# Substitutions in a minibinder against a putative Se/S carrier domain

The target is a bacterial putative Se/S carrier protein-like domain-containing protein, or possibly one domain of it.

Target sequence: MSEYGIVLFDTTQAAIKAEKALDQAGIKTKLIPVPRHISANCGISLRFDVTLIAVVESELAAKGVPVSAVLPLEQT

Starting minibinder, 92 residues: SYVLREAAKSKKILKIIFKKIEKLLKIAKGKVSKKEFDGFKEKFDGLKDMLKMAFKRIKDGDEPEEALEVIYIVIGDLIDLIAELQAAIANN

Computed backbone of the complex, before any changes:
Amino acid sequence: MSEYGIVLFDTTQAAIKAEKALDQAGIKTKLIPVPRHISANCGISLRFDVTLIAVVESELAAKGVPVSAVLPLEQT
Amino acid sequence: SYVLREAAKSKKILKIIFKKIEKLLKIAKGKVSKKEFDGFKEKFDGLKDMLKMAFKRIKDGDEPEEALEVIYIVIGDLIDLIAELQAAIANN
């Protein structure tokens, strides 16, 4: 059972912007590689508290940060 | 440990990569638009910040294998940045 959500990106630049935006909003995140069960492609993702999915989506949208997906990590 | 040895190897590689990017940024500043230069600089600075966070996790024992994988991905992105800078310089 996962305590975490994950943000997926198409580019590392989007991941950089997202980490900065969420840090500024006081939302704790951790830069992690995209889990292999989600994607075969190498990339950077952000892991955060699963209860914050709606807040994370709202902050990134408000800041214009492009994301590929925001998901509960429990699908692992 | 394996992760500490790999982190040390990565630091050596990163010193070479940073020096090359810094040289390319100097050249690009005289050849590309200000907008393009600022974009390259912002990407480089962001990638350096990601490395700083990942190396700190390794030092702290905070899922250090995961953090090492982040470092490897960022090295790949830095190598891509070298190619982007070289192409931008060549096209101007």

The target site combines a helix bearing T12, Q13 and I16 with strands bearing the nonpolar L31, I32, P33 and I44. The target's K30, R36 and R47 add positive charge. The binder faces this surface with helices 2 and 3 and the loop between them.

Each step alters the working design, the best variant so far, and is compared with it. Every structure, and every gain, loss or lack of effect, is estimated by computation rather than measured.

## Step 1: V70R

Binder V70, on helix 3, rests against target I32, P33 and I44. What happens with arginine there?

Result: The variant is a far poorer predicted binder and is set aside. It cannot be placed reliably on the target, probably because a long, charged side chain is costly to bury among nonpolar ones.

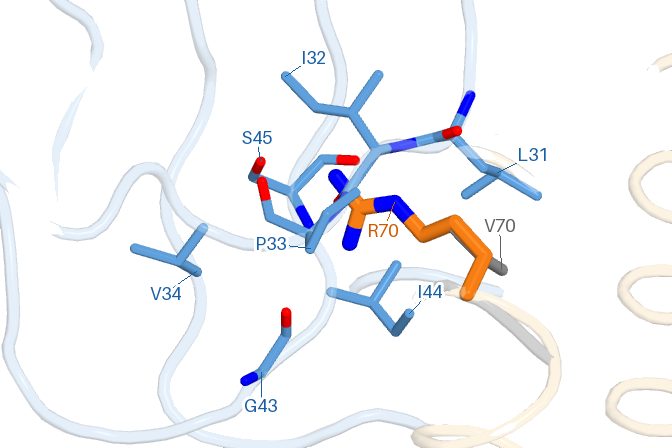
V70R overlaid on the earlier pose near target I32, P33 and I44, with the old side chain gray, the new one orange and target residues blue. The close-ups each come from a single predicted structure, whose polar contacts are dashed; some don't hold up in repeat predictions, and the text doesn't count them.

## Step 2: M50R

On helix 2, binder M50 touches target T12, A15, I16, L31 and I44. How does arginine fare in its place?

Result: M50R scores far below the working design and is dropped. No dependable binding arrangement emerges. Arginine is flexible like methionine, but its charge likely finds no partner in this mostly hydrophobic patch.

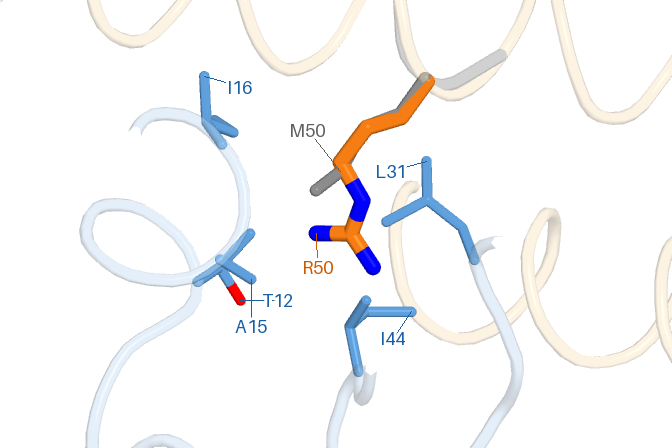
M50R laid onto the earlier pose, with target T12, A15, I16, L31 and I44.

## Step 3: V70L

What if binder V70, against target I32, P33 and I44, grows by one carbon to leucine?

Result: V70L is predicted to be beneficial and enters the working design. Leucine meets the same residues and may fill the space between them more snugly. Elsewhere, binder M50 loses contact with target L31, binder M53 leaves target E19, and binder R57 is no longer near the like charge of target R47.

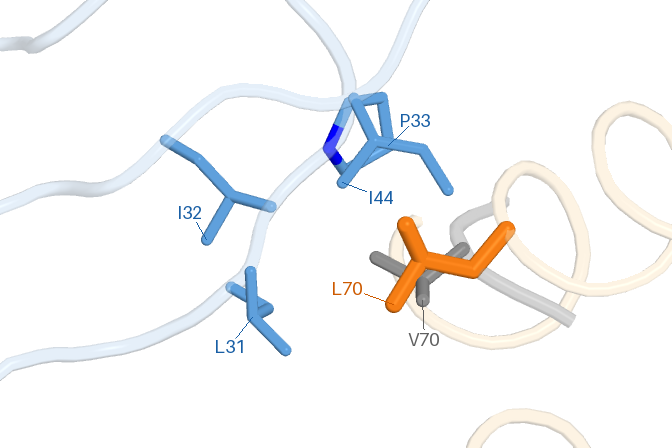
V70L beside target L31, I32, P33 and I44.

## Step 4: K43M

Binder K43, on helix 2, lies against target Q13. Does uncharged methionine make a difference?

Result: The substitution is predicted to be neutral, so K43 stays. Methionine touches target T12 as well as Q13, and binder D77 also settles against that threonine, but these additions seem to count for little.

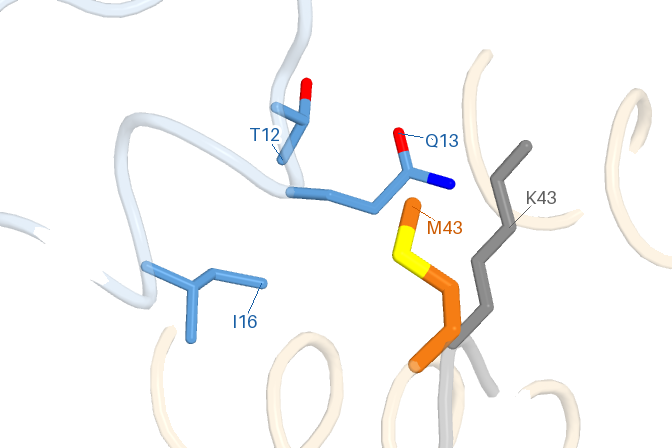
K43M beside target T12, Q13 and I16.

## Step 5: L70F

Binder L70 contacts target I32, P33 and I44. How does aromatic phenylalanine compare?

Result: L70F is inferior by the score, and leucine remains. The ring keeps those contacts and adds target L31, so the loss is not one of partners. Its flat, rigid bulk may fit the surface less comfortably.

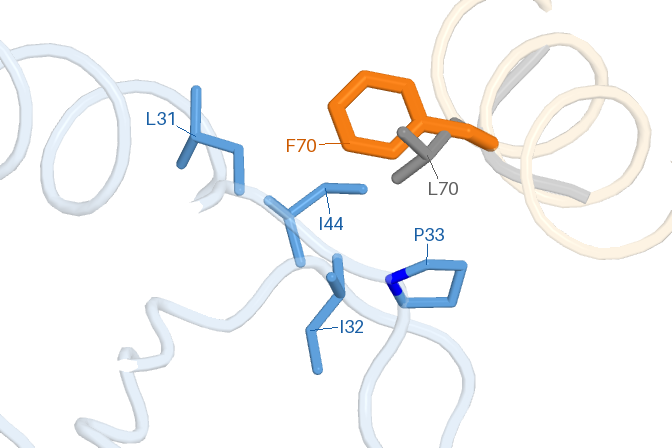
L70F beside target L31, I32, P33 and I44.

## Step 6: L47F+L70H

Binder L47, on helix 2, grazes target T12, Q13 and I16, while binder L70 sits on target I32, P33 and I44. What follows when they become phenylalanine and histidine?

Result: The pair is predicted to be strongly deleterious and is discarded. The modelled complex is too uncertain to give contacts. A polar histidine on the nonpolar strands is a plausible cause, though L47F may contribute.

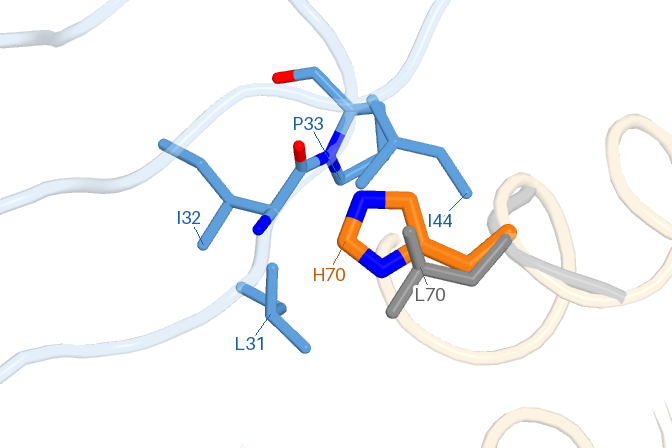
L70H superimposed on the earlier pose, with target L31, I32, P33 and I44.

## Step 7: E63Y

In the binder's loop, E63 forms a salt bridge with target K30. What does tyrosine do here?

Result: E63Y scores about level with the working design and is not adopted. Tyrosine only brushes target K30, suggesting that this salt bridge is dispensable, perhaps because binder D62 pairs with the same lysine.

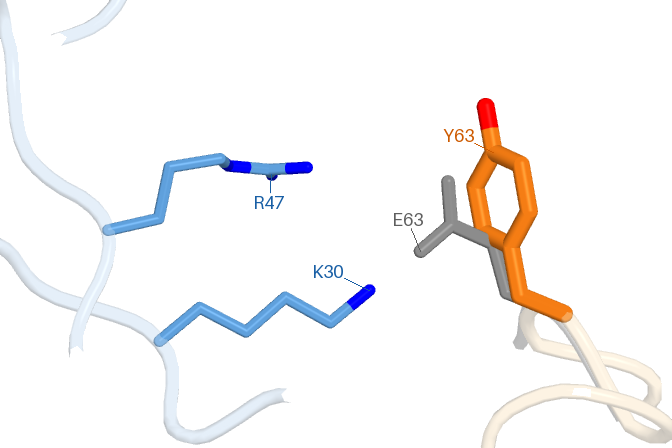
E63Y near target K30 and R47.

## Step 8: M53S

Binder M53, on helix 2, leans on target L31. What is the effect of a small, polar serine?

Result: This is a poorer predicted binder, so M53 is kept. Serine makes no lasting target contact. Binder M50 picks up target L31, but binder E66 loses target I32 and P33, and binder I73 loses target G43. Methionine may therefore help seat the wider interface.

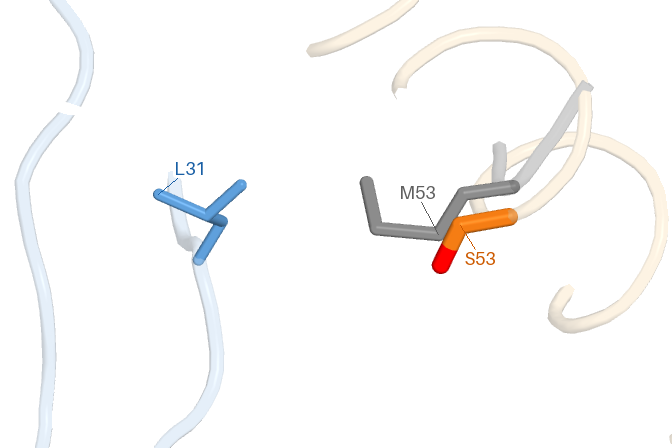
M53S beside target L31.

## Step 9: E63D+E66K

Binder E63 pairs with target K30, and binder E66, on helix 3, lies against target I32 and P33. What if the first shortens to aspartate and the second becomes lysine?

Result: The variant is far inferior by the score and is rejected. Its position on the target is unresolved. The new lysine may be repelled by target K30 and R47, but its effect cannot be separated from that of E63D.

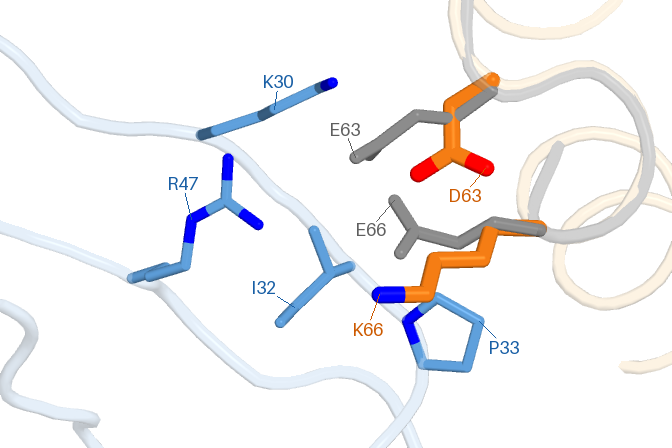
E63D+E66K overlaid on the earlier pose, with target K30, I32, P33 and R47.

## Step 10: D62E+L70V

Binder loop residue D62 makes a salt bridge with target K30, and binder L70 covers target I32, P33 and I44. How does a longer acid at 62 combine with valine at 70?

Result: The combination scores far below the working design, which stands. Glutamate scarcely reaches target K30, and valine misses target P33. Binder M50 shifts from target I44 to A15 and L31, while binder M53 gains target E19. Loosening two attachment points together may explain the drop, with neither substitution isolated.

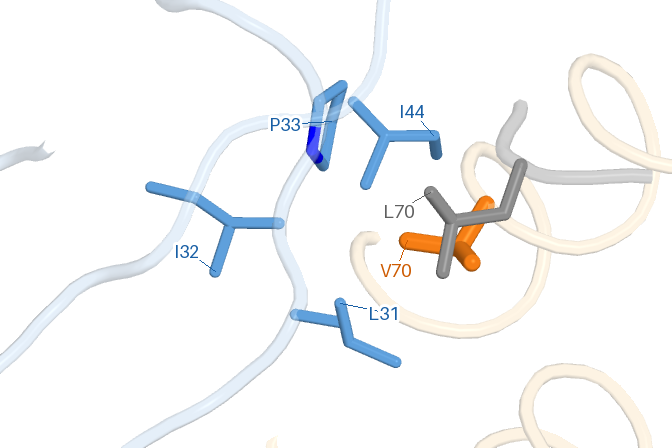
L70V beside target L31, I32, P33 and I44.

## Step 11: E66D

Binder E66 touches target I32 and P33. What comes of aspartate, with the same charge on a shorter side chain?

Result: E66D gives a better predicted binder and is carried forward. Aspartate touches only target P33, which binder I73 now loses. The contacts do not explain the gain, though a shorter acid might keep its charge clear of nonpolar target I32.

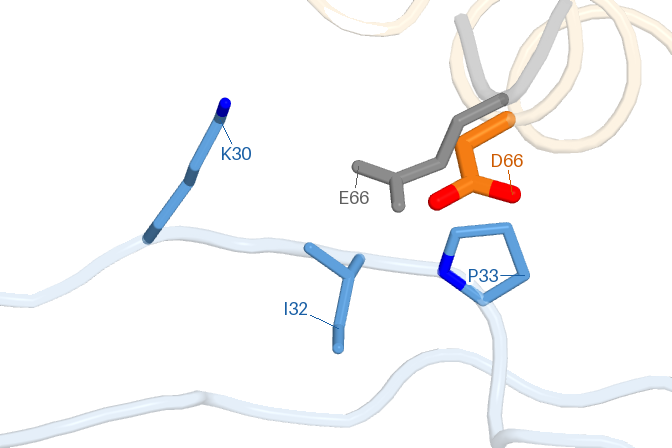
E66D near target K30, I32 and P33.

## Step 12: M50S

Binder M50 now rests on target I16, L31 and I44. How does serine fare there?

Result: M50S is predicted to be deleterious and is not kept. Serine just skims target I16, probably leaving the hydrophobic patch poorly covered. New contacts, a salt bridge from binder D49 to target K20 and packing of binder D77 against target T12, appear not to compensate.

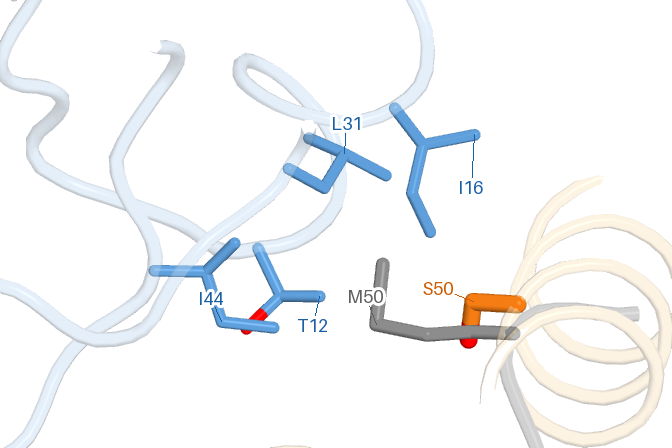
M50S with target T12, I16, L31 and I44.

## Step 13: K43Y+M50I

Binder K43 now has only glancing contact with target Q13, while binder M50 meets target I16, L31 and I44. What happens with tyrosine at 43 and isoleucine at 50?

Result: The pair is superior by the score, and both join the working design. Tyrosine lies against target Q13 and I16, isoleucine keeps target I16 and L31 but not I44, and binder D77 gains packing with target T12. Fuller coverage of the target helix may be the reason, though neither substitution can be credited alone.

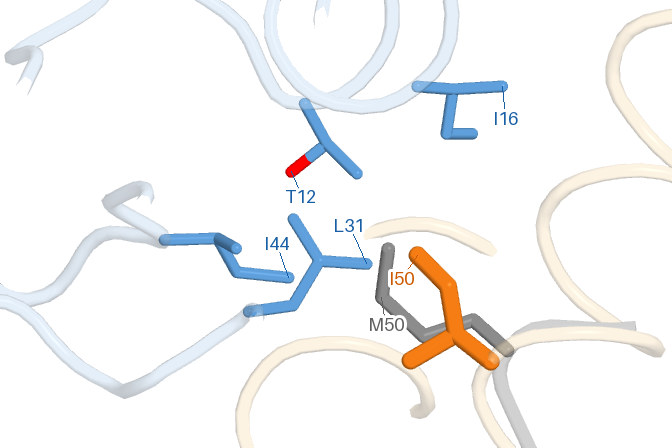
M50I with target T12, I16, L31 and I44.

## Step 14: L70V

Binder L70 still contacts target I32, P33 and I44. What does valine alone do in this background?

Result: L70V is predicted to be neutral, and leucine stays. Valine retains only target I32, and binder M53 moves from target L31 to E19. Leucine's advantage in step 3 thus seems to depend on context, perhaps mattering less after the substitutions adopted since.

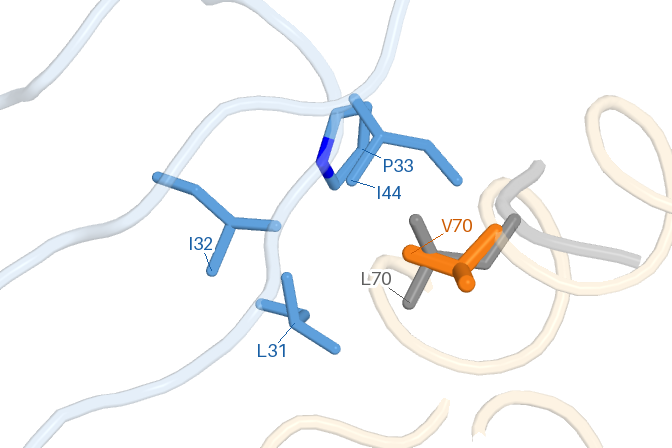
L70V near target L31, I32, P33 and I44.

## Step 15: L70S

What if serine replaces binder L70 against target I32, P33 and I44?

Result: The variant scores below the working design and is set aside. Serine makes only faint contact with target L31, I32, P33 and I44. Since valine is tolerated in the same background, serine is likely too small or too polar.

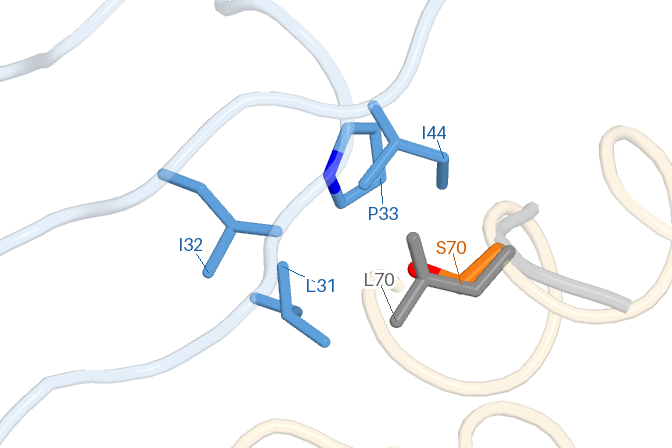
L70S beside target L31, I32, P33 and I44.

## Step 16: E63R

Binder E63 now forms salt bridges with both target K30 and R47. What does reversing its charge with arginine do?

Result: The variant is about an equal predicted binder, and E63 is retained. Both bridges vanish, and arginine hardly touches target K30. As with tyrosine, the loop seems accommodating, possibly because water screens charges here.

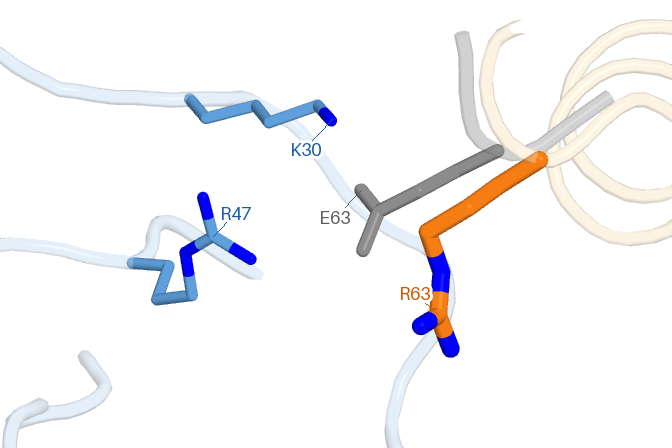
E63R near target K30 and R47.

## Step 17: D77N

Binder D77, on helix 3, rests against target T12 and hydrogen-bonds to it. How does its uncharged counterpart, asparagine, compare?

Result: The two are comparable by the score, so D77 remains. Asparagine preserves both interactions, which suggests that the hydrogen bond to the threonine needs no negative charge.

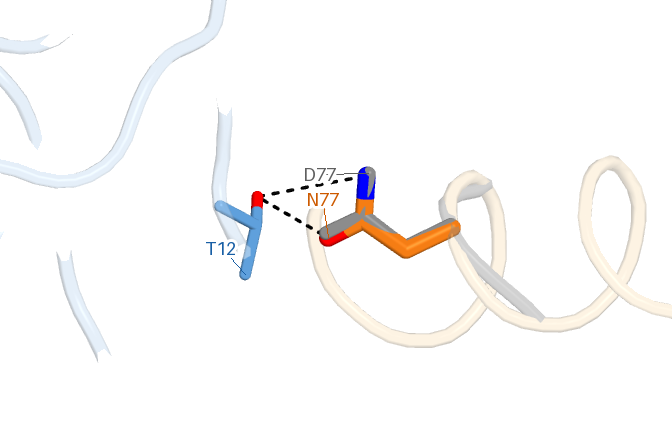
D77N beside target T12.

## Step 18: D62E+E69V

Binder D62 pairs with target K30, while binder E69, on helix 3, touches target P33 and forms a salt bridge with target R36. What follows from glutamate at 62 and valine at 69?

Result: Together they are predicted to be neutral, and neither is adopted. Glutamate keeps the bridge to target K30 this time. Valine holds target P33 but loses R36, and binder I73 gains target C42. The lost bridge may be worth little, or the changes may offset each other.

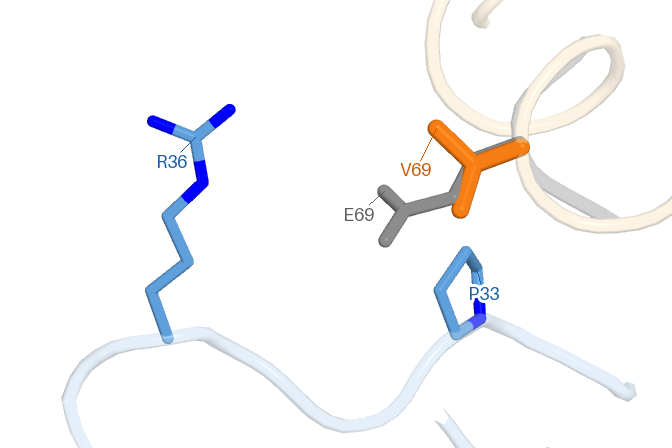
E69V near target P33 and R36.

## Step 19: R57K

Binder R57, on helix 2, hydrogen-bonds to the backbone of target L31 and lies against the like-charged target K30. What happens with lysine instead?

Result: R57K is a poorer predicted binder, so arginine stays. Lysine remains near the charge of target K30 but loses the packing and the hydrogen bond. Arginine's longer reach and broad guanidinium group probably allow contacts that outweigh the repulsion.

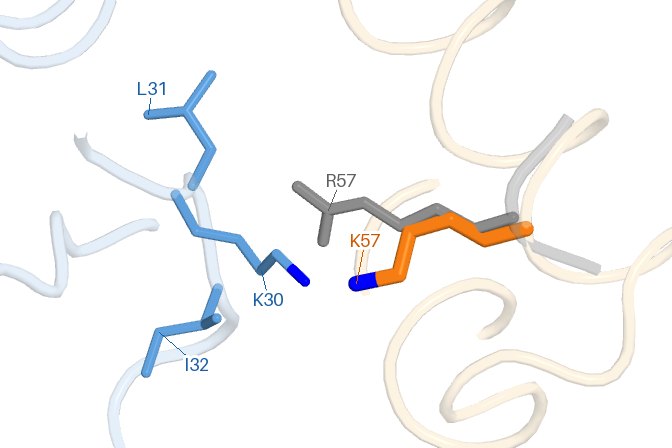
R57K beside target K30, L31 and I32.

## What does this target want from a binder?

The best design overall carries K43Y+M50I+E66D+V70L. It is a far better predicted binder than the start, with a confidently modelled interface.

Final sequence: SYVLREAAKSKKILKIIFKKIEKLLKIAKGKVSKKEFDGFKEYFDGLKDILKMAFKRIKDGDEPEDALELIYIVIGDLIDLIAELQAAIANN

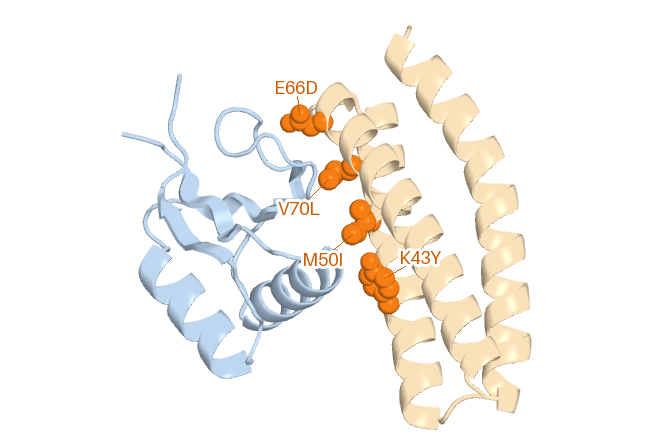
The final complex, with the target pale blue, the binder pale orange and the side chains that differ from the start as orange spheres.

The predictions favor a hydrophobic center of medium-sized side chains. At binder position 70, leucine suits target I32, P33 and I44, although valine matches it in a later background. Binder position 50 favors a nonpolar side chain over target I16 and L31, with isoleucine doing well alongside tyrosine at 43. Binder M53 also covers target L31. Binder L47 and I73 extend the modelled packing, but neither is tested alone.

Around this center, the predictions favor binder R57, with its hydrogen bond to the target backbone, and aspartate over glutamate at 66. Binder acids at 62, 63 and 69 complement the target's positive charges, yet 63 accepts tyrosine or arginine, and 69 accepts valine alongside D62E. At binder position 77, either aspartate or asparagine can hydrogen-bond to target T12.

The predictions disfavor arginine at binder positions 50 and 70, serine at 50, 53 and 70, phenylalanine at 70 and lysine at 57, as well as L47F+L70H, E63D+E66K and D62E+L70V. Overall, they favor a close nonpolar fit at the center over simply touching more target residues.